The starting design is an antibody Fv that sits over a strand and loop of single-stranded DNA-binding protein from Gammaproteobacteria.

Target: MAINVITVSGNLGKDCEQRWTPAGKAVASFSLPVKQGYGEHEKTSWVICKMFGAKAEKLPEHLKKGTKVTVIGEFVMEEWTDQNGSKRSAPVIIVNQLDFGGNQAGGQKPQTQQAPARNEPPMDFDYDVPF

Starting design: VH: QVELVQSGAEVKKPGESLKISCKGSGYTFTDHNIGWVRQAPGKGLEWMGEIIPERDKSEYSPSFQGQVTISADKSISTAYLQWSSLKASDTAMYYCARFDKELTTAAYWGQGTLVTVSS VL: DIALTQPASVSGSPGQSITISCTGTSSDVNFLQPISWYQQHPGKAPKLMIYEVSKRPSGVSNRFSGSKSGNTASLTISGLQAEDEADYYCSSEDTTLIRFVFGGGTKLTVL

Numbering is sequential along each chain. Heavy-chain residues gather around target W20 and P22, while light-chain CDR-L3 reaches from target T21 across to K50 and E78. Every structure and binding verdict here comes from prediction, not measurement.

## Light-chain E93Y and I98N

Light-chain E93 hydrogen-bonds to target T21 and the A23 backbone, and light-chain I98 rests against target R19, T21 and V27. If E93Y and I98N are introduced, the predicted verdict is severe impairment. No reliable pose emerges, perhaps because hydrogen bonding and hydrophobic contact are disturbed together.

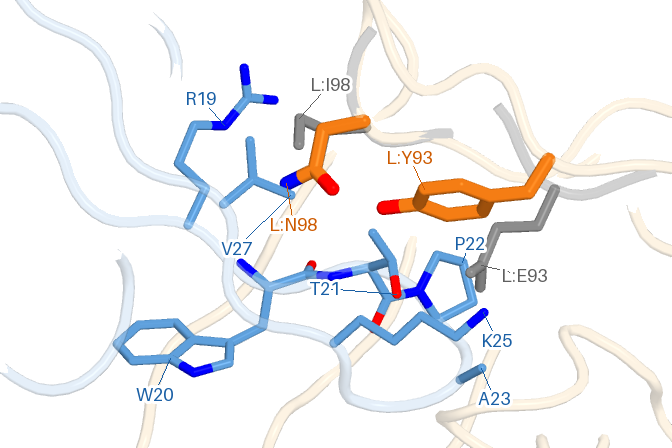
Light-chain E93Y and I98N overlaid on the earlier pose, with old side chains gray, new ones orange, and target residues including R19, T21 and A23 blue. The close-ups each come from a single predicted structure, whose polar contacts are dashed; a bond that most other predictions lack is treated as absent in the text.

## Heavy-chain E50L and light-chain T96D

Heavy-chain E50 touches target P22, while light-chain T96 contacts target K50, F52 and E78. In the E50L and T96D variant, the modelled interaction is greatly weakened, with no dependable pose. Aspartate may repel target E78, though either substitution could be responsible.

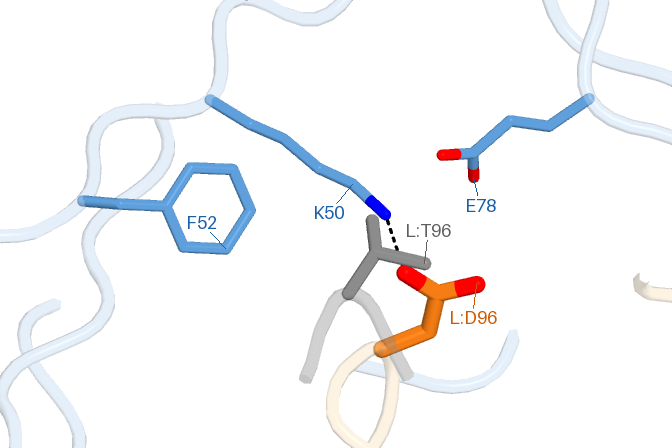
Light-chain T96D with target K50, F52 and E78.

## Heavy-chain R55Q

Heavy-chain R55 lies against target W20. R55Q has a neutral influence on predicted binding, and the parent sequence stays. The pose shifts, but glutamine still meets the tryptophan, suggesting that this contact needs no positive charge.

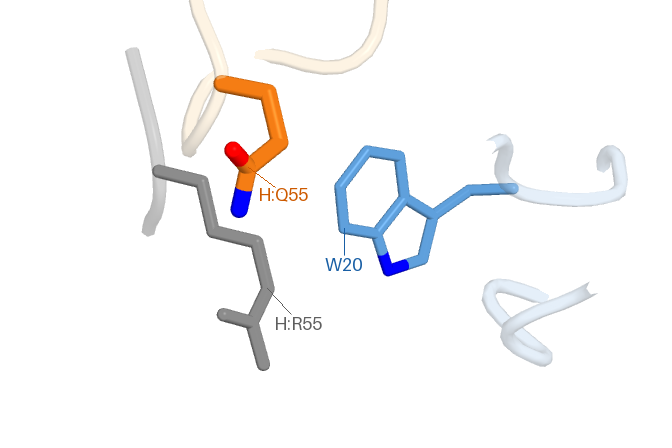
Heavy-chain R55Q with target W20.

## Heavy-chain R55K and E59R

Heavy-chain R55 touches target W20, and heavy-chain E59 forms a salt bridge with target R19. With R55K and E59R, the binder is predicted to bind far less tightly and cannot be placed reliably. The likelier cause is the charge reversal, which sets arginine against arginine.

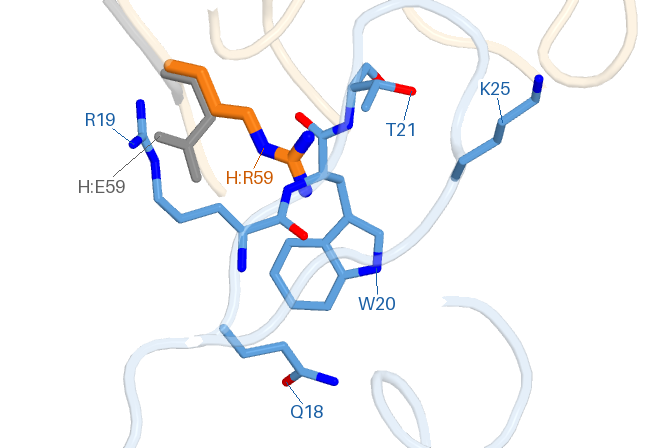
Heavy-chain E59R overlaid on the earlier pose, near target Q18, R19 and W20.

## Light-chain F31L and Q33D

Light-chain F31 touches target I94, and light-chain Q33 hydrogen-bonds to target K25. If F31L and Q33D are introduced, the computed verdict is essentially no change, and neither is kept. Neither new residue holds a steady contact, so the original contacts seem dispensable.

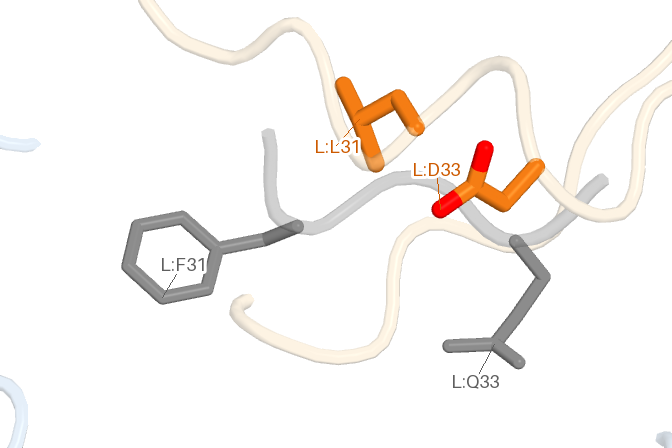
Light-chain F31L and Q33D, with the old binder overlaid on the new pose and no target residue near enough to draw.

## Light-chain T96L

Light-chain T96 touches target F52 and hydrogen-bonds to target E78 and, through its backbone, K50. In the T96L variant, the predicted interaction is strengthened, and this becomes the parent sequence. Leucine keeps the backbone bond and lies against target E78, so nonpolar packing may serve better here than a hydroxyl.

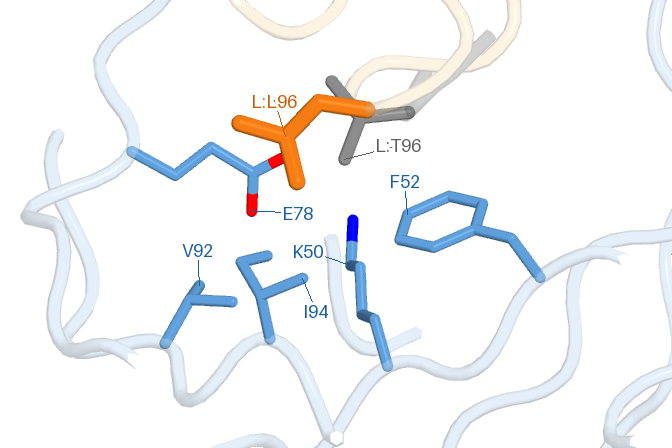
Light-chain T96L among target K50, F52, E78, V92 and I94.

## Heavy-chain E50Y and light-chain E93W

Heavy-chain E50 and light-chain E93 both touch target P22, and the latter hydrogen-bonds on either side of it. E50Y with E93W strongly disfavors predicted binding. No trustworthy pose remains, possibly because the large rings crowd the target loop.

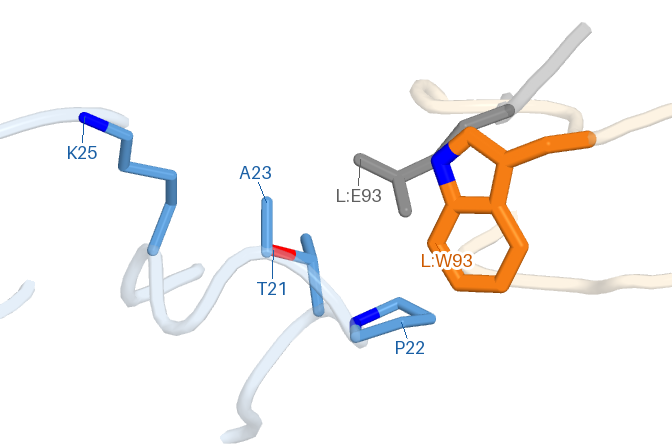
Light-chain E93W with target T21, P22, A23 and K25.

## Heavy-chain D100F

Heavy-chain D100 only grazes target A23. With D100F, the binder is expected to bind much less tightly, and it finds no convincing pose. Contacts do not explain this, though the aspartate may help shape CDR-H3.

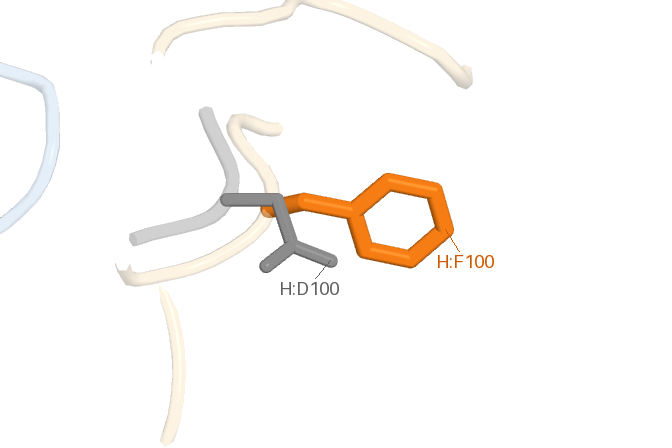
Heavy-chain D100F, with no target residue within drawing range.

## Heavy-chain R55Q and T104S

Heavy-chain R55 meets target W20, while heavy-chain T104 brushes target A23 and K25. If R55Q and T104S are introduced, the predicted verdict is improvement, and both are kept. In a shifted pose, glutamine retains the tryptophan contact and serine hydrogen-bonds to target K25, which also gains a salt bridge with light-chain E93. Since R55Q alone is neutral in an earlier parent sequence, serine is the likelier contributor.

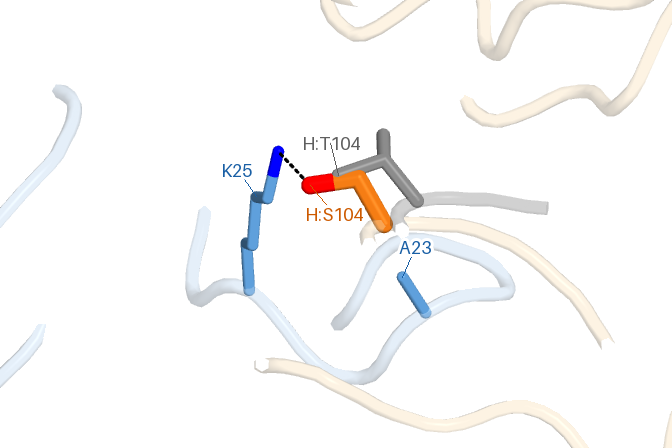
Heavy-chain T104S with target A23 and K25.

## Heavy-chain N33D

Heavy-chain N33 hydrogen-bonds to the backbone of target T21 and P22. In the N33D variant, the computed interaction is sharply weakened. Aspartate merely touches target P22, the pose moves, and heavy-chain I52 leaves target W20. The likely reason is that asparagine can donate hydrogen bonds to backbone carbonyls, whereas charged aspartate cannot.

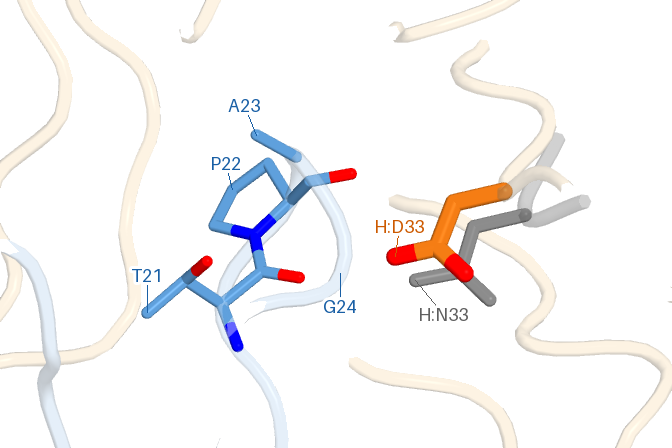
Heavy-chain N33D with target T21, P22, A23 and G24.

## Heavy-chain Q55I and light-chain E93V

Heavy-chain Q55 touches target W20, and light-chain E93 bonds with target T21, A23 and K25. Q55I with E93V heavily disfavors modelled binding, leaving no reliable pose. Valine cannot replace those polar bonds, which fits the losses in the other variants lacking this glutamate, although none changes it alone.

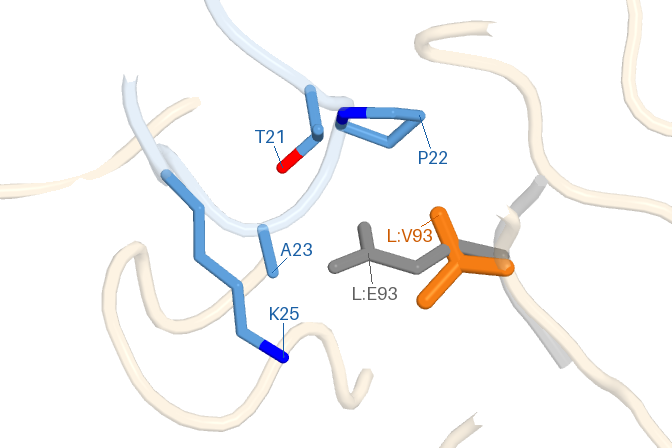
Light-chain E93V overlaid on the earlier pose, with target T21, P22, A23 and K25.

## Light-chain V29P and I98L

Light-chain V29 has no stable target contact, while light-chain I98 touches target R19, W20, T21 and V27. With V29P and I98L, the binder is predicted to bind more tightly, and both join the parent sequence. Proline reaches target I94, leucine trades target W20 for F131, and light-chain S27 engages target E78 and the E79 backbone. Broader packing may explain the gain, but the credit cannot be divided.

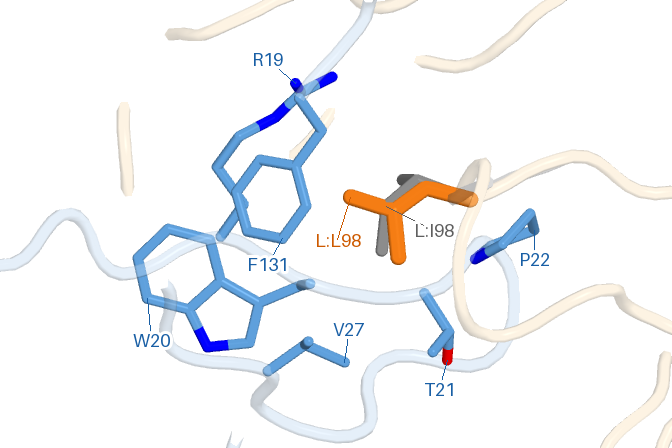
Light-chain I98L among target residues including R19, T21, V27 and F131.

## Light-chain R99V

Light-chain R99 makes only glancing contact with target P22 and P130. If R99V is introduced, predicted binding is about the same, and the parent sequence stands. Valine still skims target P22, suggesting a peripheral position.

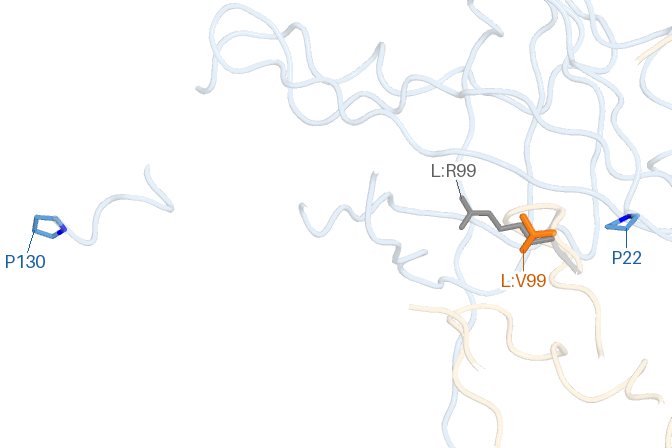
Light-chain R99V with target P22 and P130.

## Light-chain L96Y

Light-chain L96 lies against target E78, with its backbone bonded to target K50. In the L96Y variant, the predicted interaction is much weaker. Tyrosine keeps target E78 and reaches P130 and F131, but loses the K50 bond. Its ring may be too bulky to sit where leucine does.

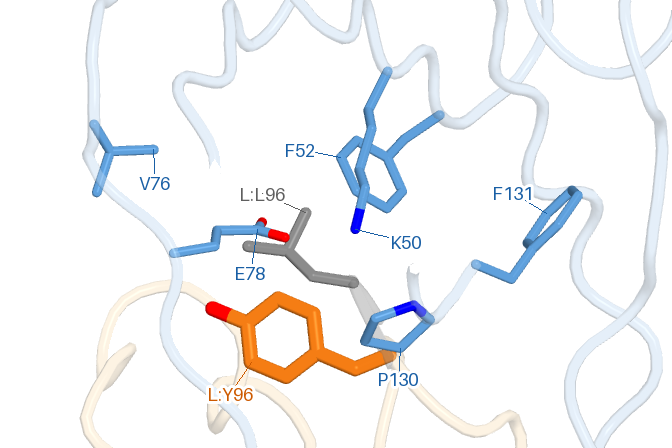
Light-chain L96Y among target residues including K50, E78, P130 and F131.

## Heavy-chain F99I and S104D

Heavy-chain F99 covers target P22 and A23, and heavy-chain S104 hydrogen-bonds to target K25. F99I with S104D disfavors computed binding. Aspartate forms a salt bridge with target K25, but isoleucine misses target A23, and heavy-chain K101 loses its backbone bond to that alanine. A looser hold on the loop may outweigh the new charge pair.

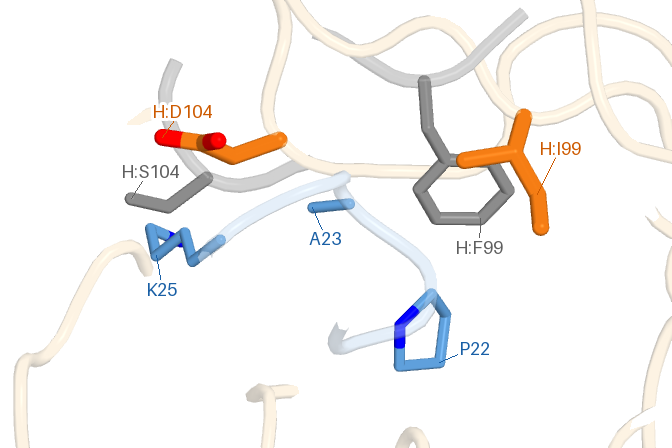
Heavy-chain F99I and S104D with target P22, A23 and K25.

## Heavy-chain E50M

Heavy-chain E50 sits against target P22. With E50M, the binder is expected to bind less tightly. Methionine preserves that contact, while light-chain D1 and S27 lose contacts elsewhere. The local packing offers no clear explanation.

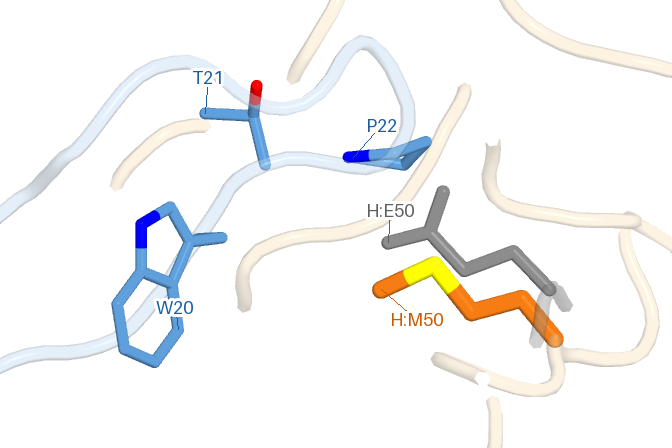
Heavy-chain E50M with target W20, T21 and P22.

## Light-chain P34L

Light-chain P34 scarcely reaches target K25. If P34L is introduced, the predicted verdict is improvement, and the substitution is kept. Leucine also only brushes that lysine, but light-chain L96 takes over contact with target F52 from light-chain T95. The benefit may be indirect, through an adjustment of the neighbouring loops.

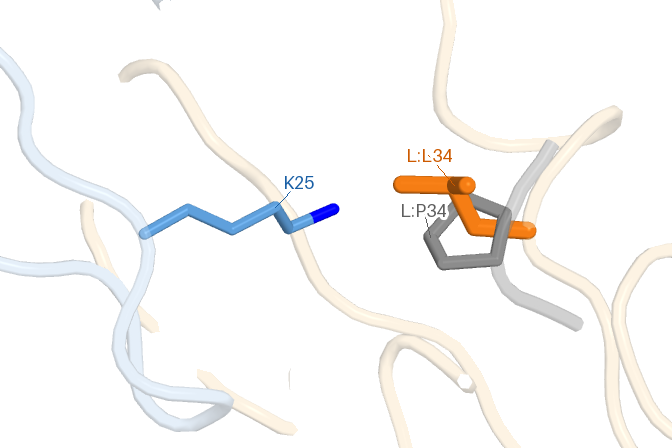
Light-chain P34L with target K25.

## What the target wants

The best design carries heavy-chain R55Q and T104S with light-chain V29P, P34L, T96L and I98L, and its predicted binding is far better than at the start.

Final design: VH: QVELVQSGAEVKKPGESLKISCKGSGYTFTDHNIGWVRQAPGKGLEWMGEIIPEQDKSEYSPSFQGQVTISADKSISTAYLQWSSLKASDTAMYYCARFDKELSTAAYWGQGTLVTVSS VL: DIALTQPASVSGSPGQSITISCTGTSSDPNFLQLISWYQQHPGKAPKLMIYEVSKRPSGVSNRFSGSKSGNTASLTISGLQAEDEADYYCSSEDTLLLRFVFGGGTKLTVL

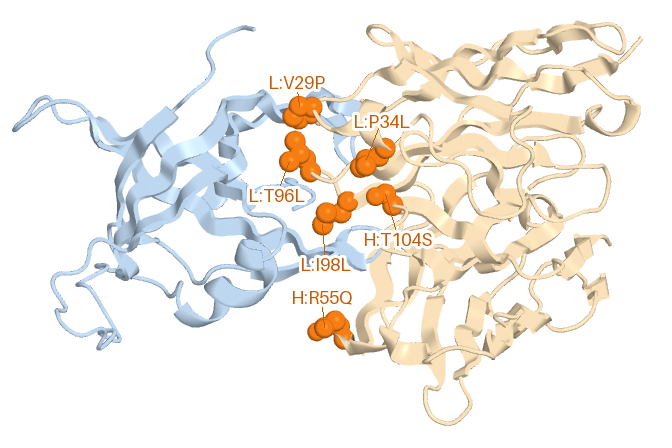
The final complex, with the target pale blue, the binder pale orange and the changed side chains as orange spheres.

The predictions favor a close hold on the target stretch from R19 to K25. On the heavy chain, this means a hydrogen-bond donor at N33, an acid at E59 facing target R19, and probably an aromatic F99 over the loop and a small hydroxyl at S104. Heavy-chain E50 is best retained, while heavy-chain position 55 accepts arginine or glutamine against target W20.

On the light chain, the predictions favor glutamate at 93 for its bonds to target T21, A23 and K25, and medium-sized aliphatic side chains at 96 and 98. Proline at 29 and leucine at 34 belong to the favored combination as well.

They disfavor aspartate at heavy-chain 33 and aromatic rings at heavy-chain 100 or light-chain 96. Paired substitutions also argue against reversing the charge of heavy-chain E59 or replacing light-chain E93.